# Mutating a minibinder against a tetratricopeptide repeat protein

The binder covered a largely helical surface on a tetratricopeptide repeat protein from Cytophagales. Aromatic and small aliphatic side chains made up much of this surface, with charged residues among them. The binder, a 76-residue miniprotein, met it with helix 3, helix 4 and the loop between them.

Target sequence: MSMKHLDRVKELLNYIEKEPENPFNLYALALEYQYQDKEKASFYFNKLLTEHKDYLATYYHAALFFANEEKLQKADKIFSDGIELAKAQNNLHAKKELENAYLNFQFEND

Starting binder sequence: MSEEERLKELKARFRAYMESFPGTEEFIEELDSLDDPEEMAALAERFLQEIAFRYPDETIDLILEFMKLIKERRKQ

Backbone model:
């Protein structure tokens, strides 16, 4: 029985009900849904990008998700916004990883 | 398994996972100084953001397990 995924989703939805502004819960749900329910993944990624713009971990996965959905203009903006945020937070590791992913995205979509 | 034993097991699991990444000595030293699942969850969140964001699954699991222990403490 594949109950583990469902139990995790239930737990995260319960945490969101109690703490609706906690971006970790939204982020974890987006990741759980990204291969299972793309509409729900899109909803949670968009909520993070609009209401929790300083949650840096979003940008890597959201950009790749929307690139895979062929929303290339949106993916491009998410990569560039994430790189600027990583700079603003002095997160050189994340900046480098986002830059590498962005270069790969640009190469694959030329 | 007691709450104390579960926390010790989670702390060891988190420590071992961080050792698989380069440049985590300061995170590991900080973890070793902590006794409180709330502080450990906060450290795991920083680790997720700063180091492990490309490979978030194990760190998310750890955060959720720490959150369960936090919830259990509040019921007592």
């Amino acid at each position: 029985m594949s109950m583990k995924h469902l139990d995790r989703v239930k737990e995260l939805l319960n945490y969101i009900e109690k703490e609706p502004e906690n971006p970790f819960n939204l982020y974890a749900l987006a990741l759980e849904y990204q291969y299972q329910d793309k509409e729900k993944a899109s909803f949670y990624f968009n909520k993070l990008l609009t209401e929790h713009k300083d949650y840096l971990a979003t940008y890597y996965h959201a950009a790749l998700f929307f690139a895979n959905e062929e929303k290339l203009q949106k993916a491009d903006k998410i990569f560039s916004d994430g790189i600027e945020l990583a700079k603003a937070q002095n997160n050189l590791h994340a900046k480098k990883e986002l830059e590498n992913a962005y270069l790969n995205f640009q190469f694959e979509n030329d | 398994m007691s709450e104390e034993e579960r926390l010790k097991e989670l702390k060891a699991r988190f420590r071992a996972y961080m050792e698989s990444f380069p440049g985590t000595e300061e995170f590991i030293e900080e973890l070793d100084s902590l006794d409180d699942p709330e502080e450990m969850a906060a450290l795991a969140e920083r680790f997720l953001q700063e180091i492990a964001f490309r490979y978030p699954d194990e760190t998310i699991d750890l955060i959720l397990e720490f959150m369960k222990l936090i919830k259990e403490r509040r019921k007592q």

All structures and outcomes described here were computed from models of the interface, and none was measured. Each variant was made from, and compared with, the best design up to that point, called the parent.

## Q49→S and R54→Y

In binder helix 3, Q49 hydrogen-bonded to target Y55 and to the backbone of L56 and A57. In the binder's loop, R54 hydrogen-bonded to target Y60 and formed a salt bridge with E97. With both mutated, predicted affinity decreased.

S49 kept only its packing against Y55. Y54 lay against target Y60, H93 and E97 and hydrogen-bonded to H93, which apparently did not repay the lost polar contacts.

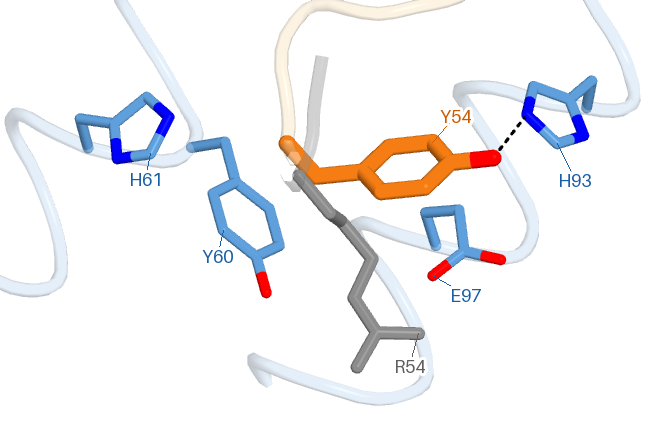
R54→Y, with the old side chain in gray, the new one in orange, and target Y60, H61, H93 and E97 in blue. In every panel, a dashed line is a polar contact in that particular model; some don't hold up in repeat predictions, and the text doesn't count them.

## R54→Y

This variant changed only the arginine that engaged target Y60 and E97. The calculation disfavored it.

Tyrosine packed against both residues and target H93, but the salt bridge and the hydrogen bond to Y60 were gone. A neutral ring probably could not replace a positive charge beside the E97 carboxylate.

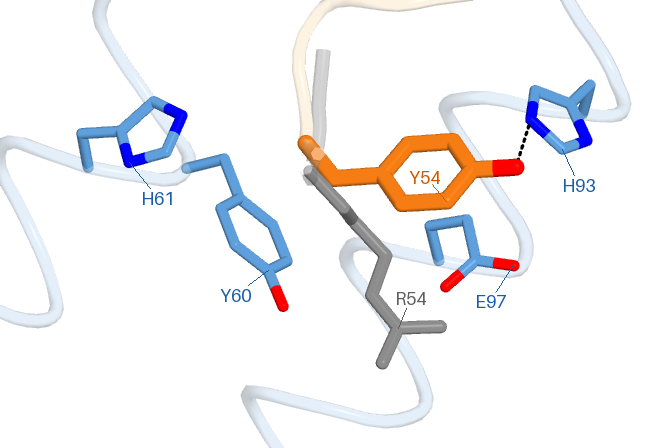
R54→Y beside target Y60, H61, H93 and E97.

## I60→D

Binder I60, in helix 4, rested against target R8, F24 and A28. Aspartate here was expected to reduce affinity.

D60 touched only F24 and formed no salt bridge with R8. Shielding a carboxylate from water without giving it a partner is costly, which may explain the result.

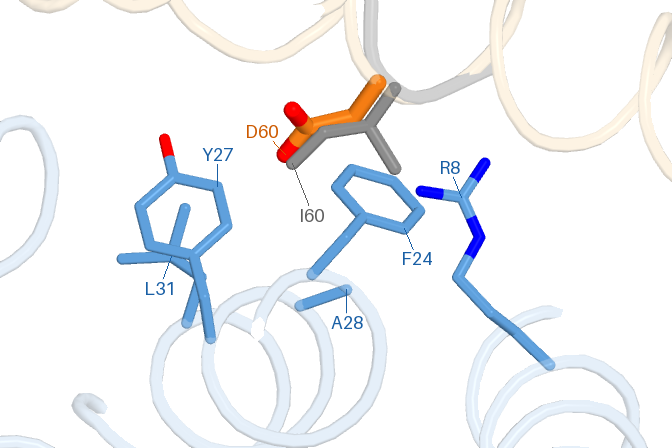
I60→D among target R8, F24, Y27, A28 and L31.

## F53→H and I60→M

The binder's loop residue F53 nestled among target A57, Y60, H93, A94 and E97, while I60 lay against the patch around target F24. Predicted affinity was much lower for the double mutant.

H53 kept its neighbors except H93, and M60 exchanged target R8 for Y27. These modest shifts do not explain so large a loss. Histidine's polarity or methionine's flexibility may have contributed, but neither mutation was tested alone.

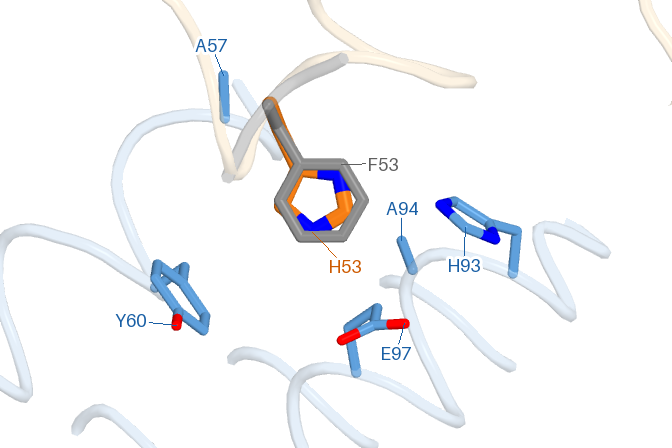
F53→H among target A57, Y60, H93, A94 and E97.

## R54→Y and I70→V

Replacement of R54, the partner of target E97, was combined with a mutation at binder I70, which had no consistent target contact. Predicted affinity decreased.

V70 also stayed clear of the target, and Y54 hydrogen-bonded to target H93. Since R54→Y was disfavored alone, the missing salt bridge was the likelier cause.

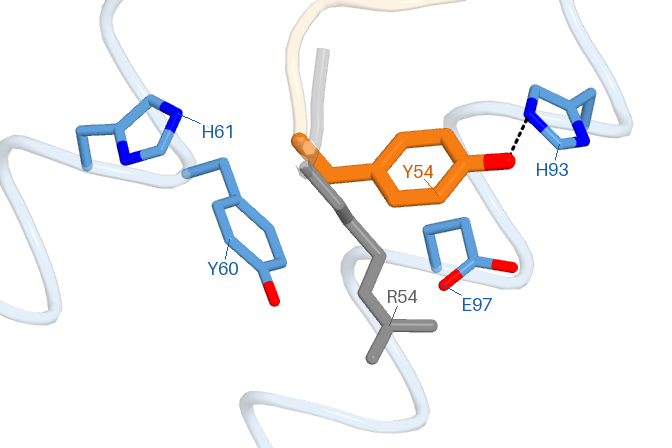
R54→Y near target Y60, H93 and E97.

## Q49→S

The glutamine that bonded to target Y55 and the backbone of L56 and A57 was now mutated by itself. Predicted affinity was lower than the parent's.

S49 only grazed L56 and A57. Serine can form hydrogen bonds, but it was probably too short to span the partners that an amide reached.

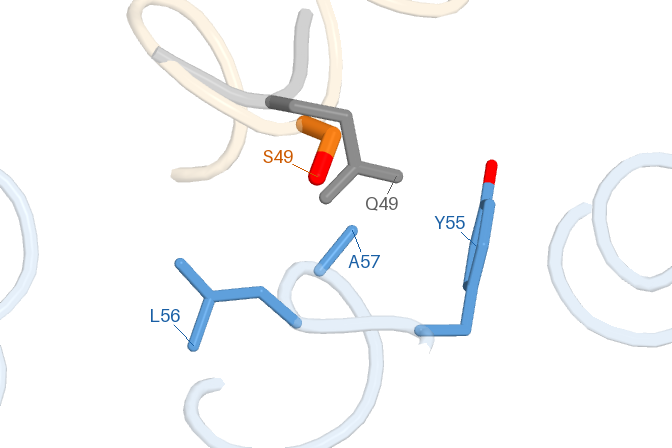
Q49→S beside target Y55, L56 and A57.

## E45→W and L64→A

Binder E45, in helix 3, hydrogen-bonded to target Y55, and L64, in helix 4, contacted target R8, Y15 and F24. The pair of mutations was strongly disfavored by the calculation.

The binder could not be placed reliably, so its new contacts were unknown. Removing a polar anchor from one helix and hydrophobic bulk from the other plausibly undermined both.

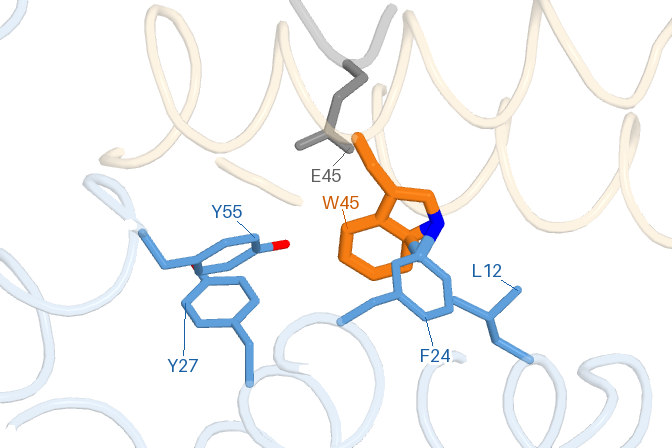
E45→W with target L12, F24, Y27 and Y55.

## E45→S and I60→M

These mutations altered the binder glutamate bonded to target Y55 and the isoleucine against target F24 and A28. Predicted affinity decreased sharply.

No dependable binding arrangement emerged. Both variants containing I60→M had now fared poorly, which cast suspicion on methionine, although each carried a second mutation.

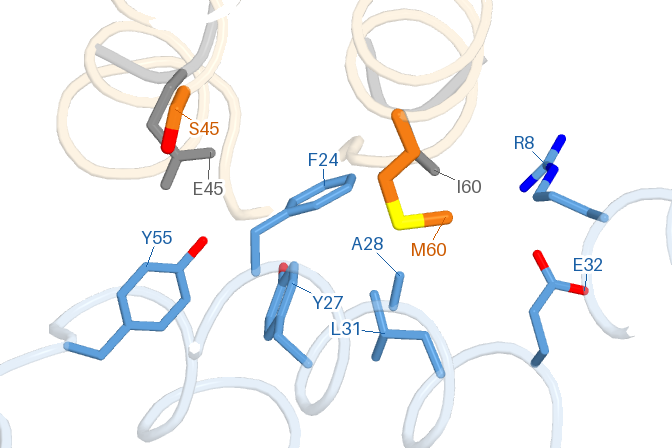
I60→M and E45→S with target R8, F24, Y27, A28 and Y55.

## I60→L

Binder I60, which touched target R8, F24 and A28, was exchanged for its isomer. This was expected to reduce affinity greatly.

L60 retained only F24, and binder Q49 lost its hydrogen bonds to the target backbone. Leucine is similarly hydrophobic but branches one carbon farther out, so shape seemed to matter here, perhaps by setting how the whole binder sat.

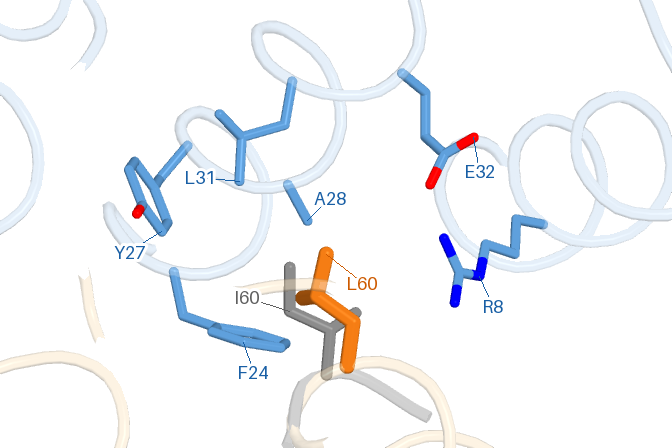
I60→L among target R8, F24, Y27 and A28.

## M67→G

In binder helix 4, M67 lay across the rings of target Y15 and F24. With glycine, predicted affinity was lower.

G67 made only marginal contact with Y15. The lost packing was the likely cause, and glycine's flexibility may also have weakened the helix.

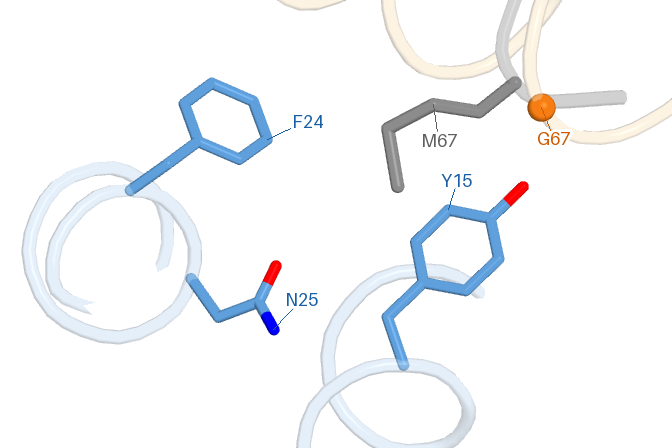
M67→G beside target Y15, F24 and N25.

## E50→V and F53→D

Binder E50 only brushed target N91 and H93, whereas F53 packed into the site lined by target A57, Y60 and A94. The calculation strongly disfavored this variant.

The modelled complex was too uncertain to assign contacts. Replacing a well-packed aromatic ring with a small charged group was the more obvious liability, though the two effects were not separated.

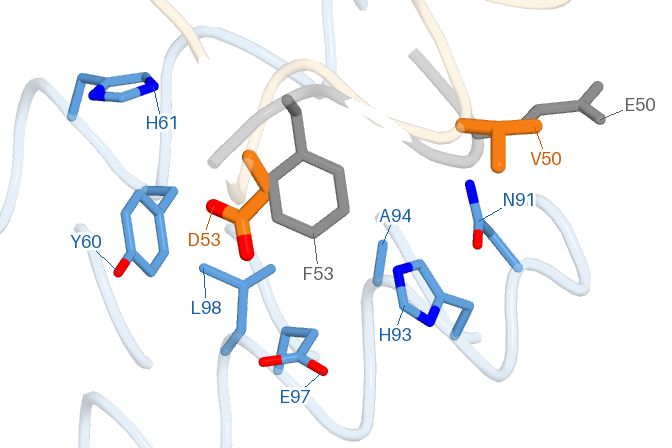
F53→D and E50→V, with the variant laid onto the parent's pose, near target Y60, N91, H93, A94 and E97.

## A52→V and K71→E

Binder A52, in the loop, had no persistent target contact, and K71, in helix 4, sat close to the likewise positive target K18. Predicted affinity increased, and the variant became the parent with both mutations.

E71 formed a salt bridge with K18, while V52 still made no lasting contact. Turning repulsion into attraction was a plausible explanation, but a contribution from valine could not be excluded.

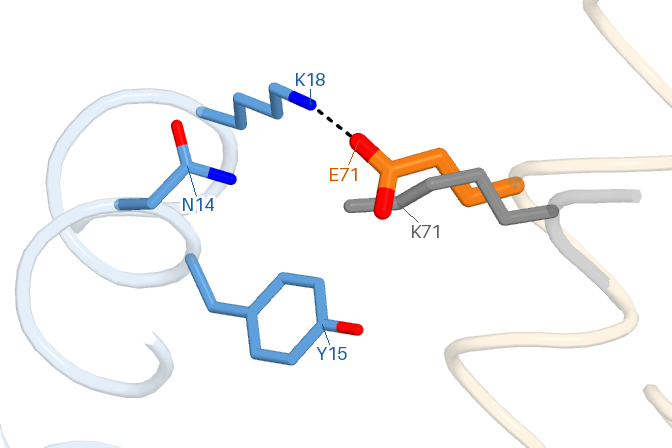
K71→E beside target N14, Y15 and K18.

## L48→W

In binder helix 3, L48 fitted against target F24 and Y27. Predicted affinity was far lower with tryptophan.

W48 touched Y27 and target A57 but left F24, and neighboring binder Q49 lost its packing with target Y55 and its bond to L56. The indole was probably too bulky for the space.

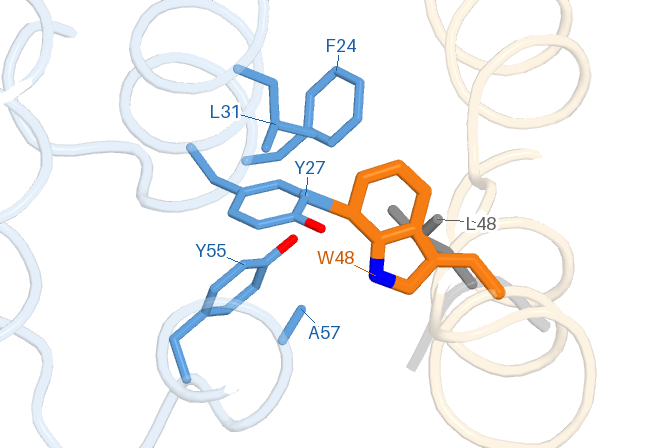
L48→W among target F24, Y27, Y55 and A57.

## Q49→N and K68→R

In this parent, binder Q49 packed against target Y55 and bonded to the L56 and A57 backbone, while its own backbone bonded to target N91. Binder K68 formed a salt bridge with target E11. Together the mutations were expected to enhance affinity, and both were carried forward.

N49 kept the bonds to L56 and A57 and added one to Y55, while the N91 bond passed to binder E50. R68 preserved the salt bridge, although binder D57 lost one with target R8. The shorter amide may have fitted better, but neither mutation could be credited alone.

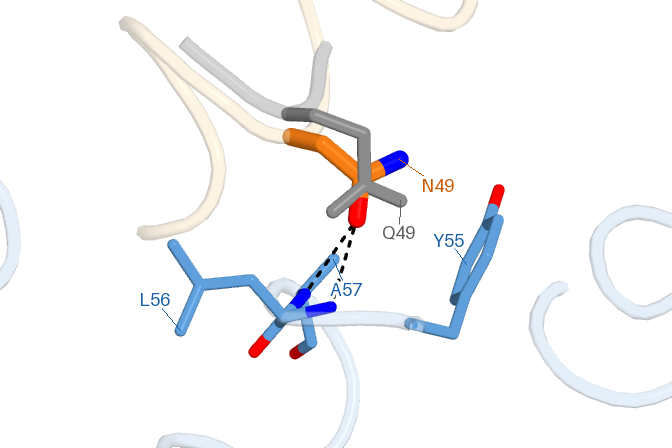
Q49→N beside target Y55, L56 and A57.

## L48→Y and I60→Q

Binder L48 and I60 both contacted target F24 and Y27 in the new parent. Mutating them caused a large decrease in predicted affinity.

The calculation gave no trustworthy placement of the binder. Both mutations brought polar groups and different shapes to an aromatic patch that seemed to prefer the original aliphatic residues.

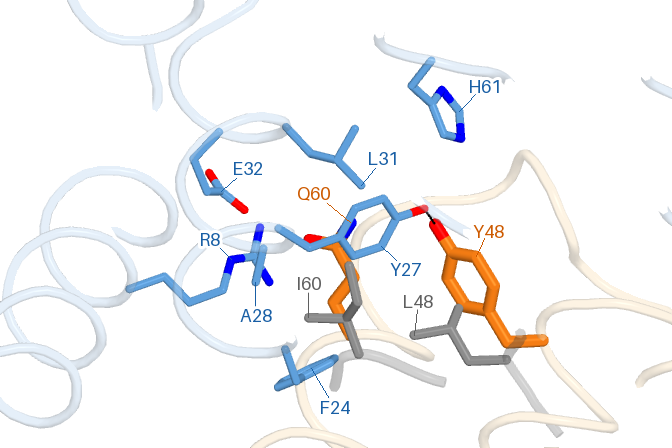
I60→Q and L48→Y with target F24, Y27, A28 and L31.

## E45→A and L64→I

Binder E45 still bonded to target Y55, and L64 still lay against target R8, Y15 and F24. This combination was expected to reduce affinity substantially.

A45 lost steady contact with the target, I64 reached only R8, and binder N49 lost its bond to Y55. Losses at either site could have accounted for the outcome.

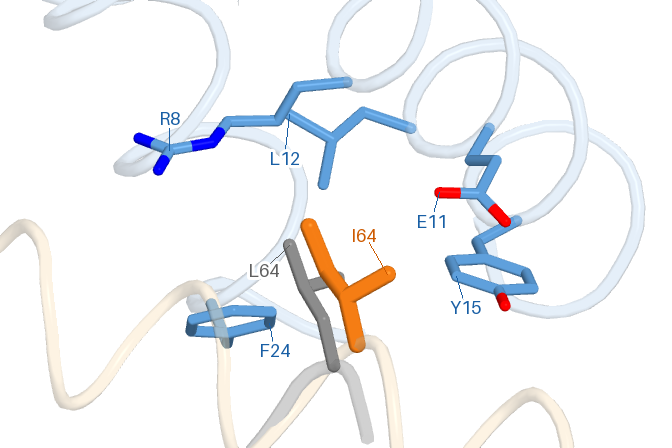
L64→I among target R8, E11, L12, Y15 and F24.

## E45→D

The binder glutamate that packed against and hydrogen-bonded to target Y55 was shortened by one methylene. Predicted affinity was higher, and this variant became the parent.

D45 made the same contacts, so these alone did not explain the gain. A shorter side chain may have presented the carboxylate with less flexibility to lose on binding.

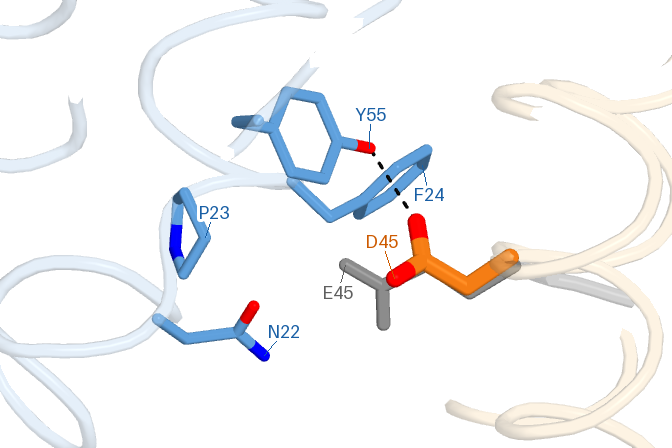
E45→D near target N22, P23, F24 and Y55.

## D45→W

Binder D45, hydrogen-bonded to target Y55, was replaced with tryptophan. Predicted affinity decreased markedly, and the parent was retained.

W45 packed against target F24 instead, and binder N49 also lost its bond to Y55. New contacts elsewhere, including a salt bridge from binder D61 to target K4, apparently could not offset the disruption around Y55.

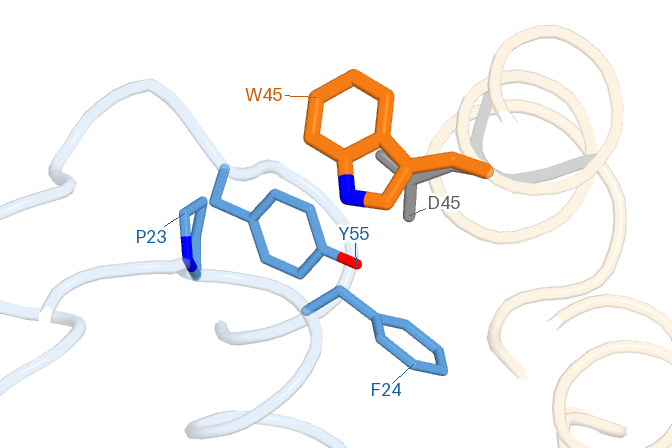
D45→W near target P23, F24 and Y55.

## The design with E45→D, Q49→N, A52→V, K68→R and K71→E

The best design carried these five mutations. Its predicted affinity was much higher than that of the starting binder, and its interface was modelled with confidence.

Final binder sequence: MSEEERLKELKARFRAYMESFPGTEEFIEELDSLDDPEEMAALADRFLNEIVFRYPDETIDLILEFMRLIEERRKQ

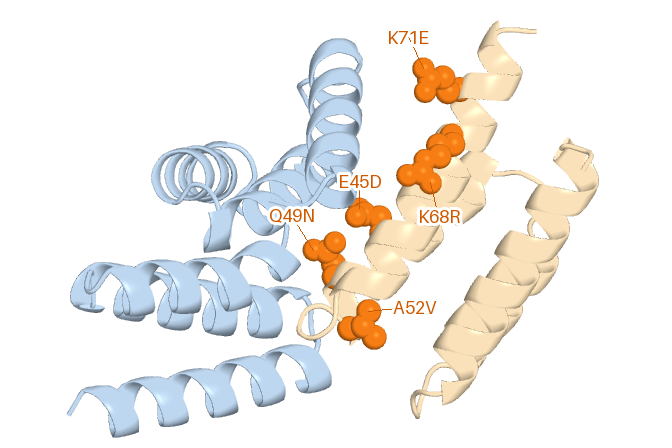
The final complex, with the target in pale blue, the binder in pale orange and the mutated side chains as orange spheres.

## What the target wants from a binder

The predictions favored a close-fitting hydrophobic cover over target F24, Y15 and Y27, supplied by binder L48, I60, L64 and M67 alongside the untested P56 and I63. Around target Y55 and the adjoining backbone, they favored a short carboxylate at binder position 45 and an amide at 49. In the binder's loop, they favored keeping phenylalanine at 53, against target A57, Y60 and A94, and arginine at 54, opposite target E97. Complementary charges completed the interface, with binder D61, R68 and E71 facing target R8, E11 and K18, respectively.

The calculation disfavored tryptophan at binder positions 45 and 48, serine at 49, tyrosine at 54 and glycine at 67. Every variant that replaced F53, I60 or L64 also had lower predicted affinity, although only position 60 was tested alone. There, even leucine was a substitution to avoid.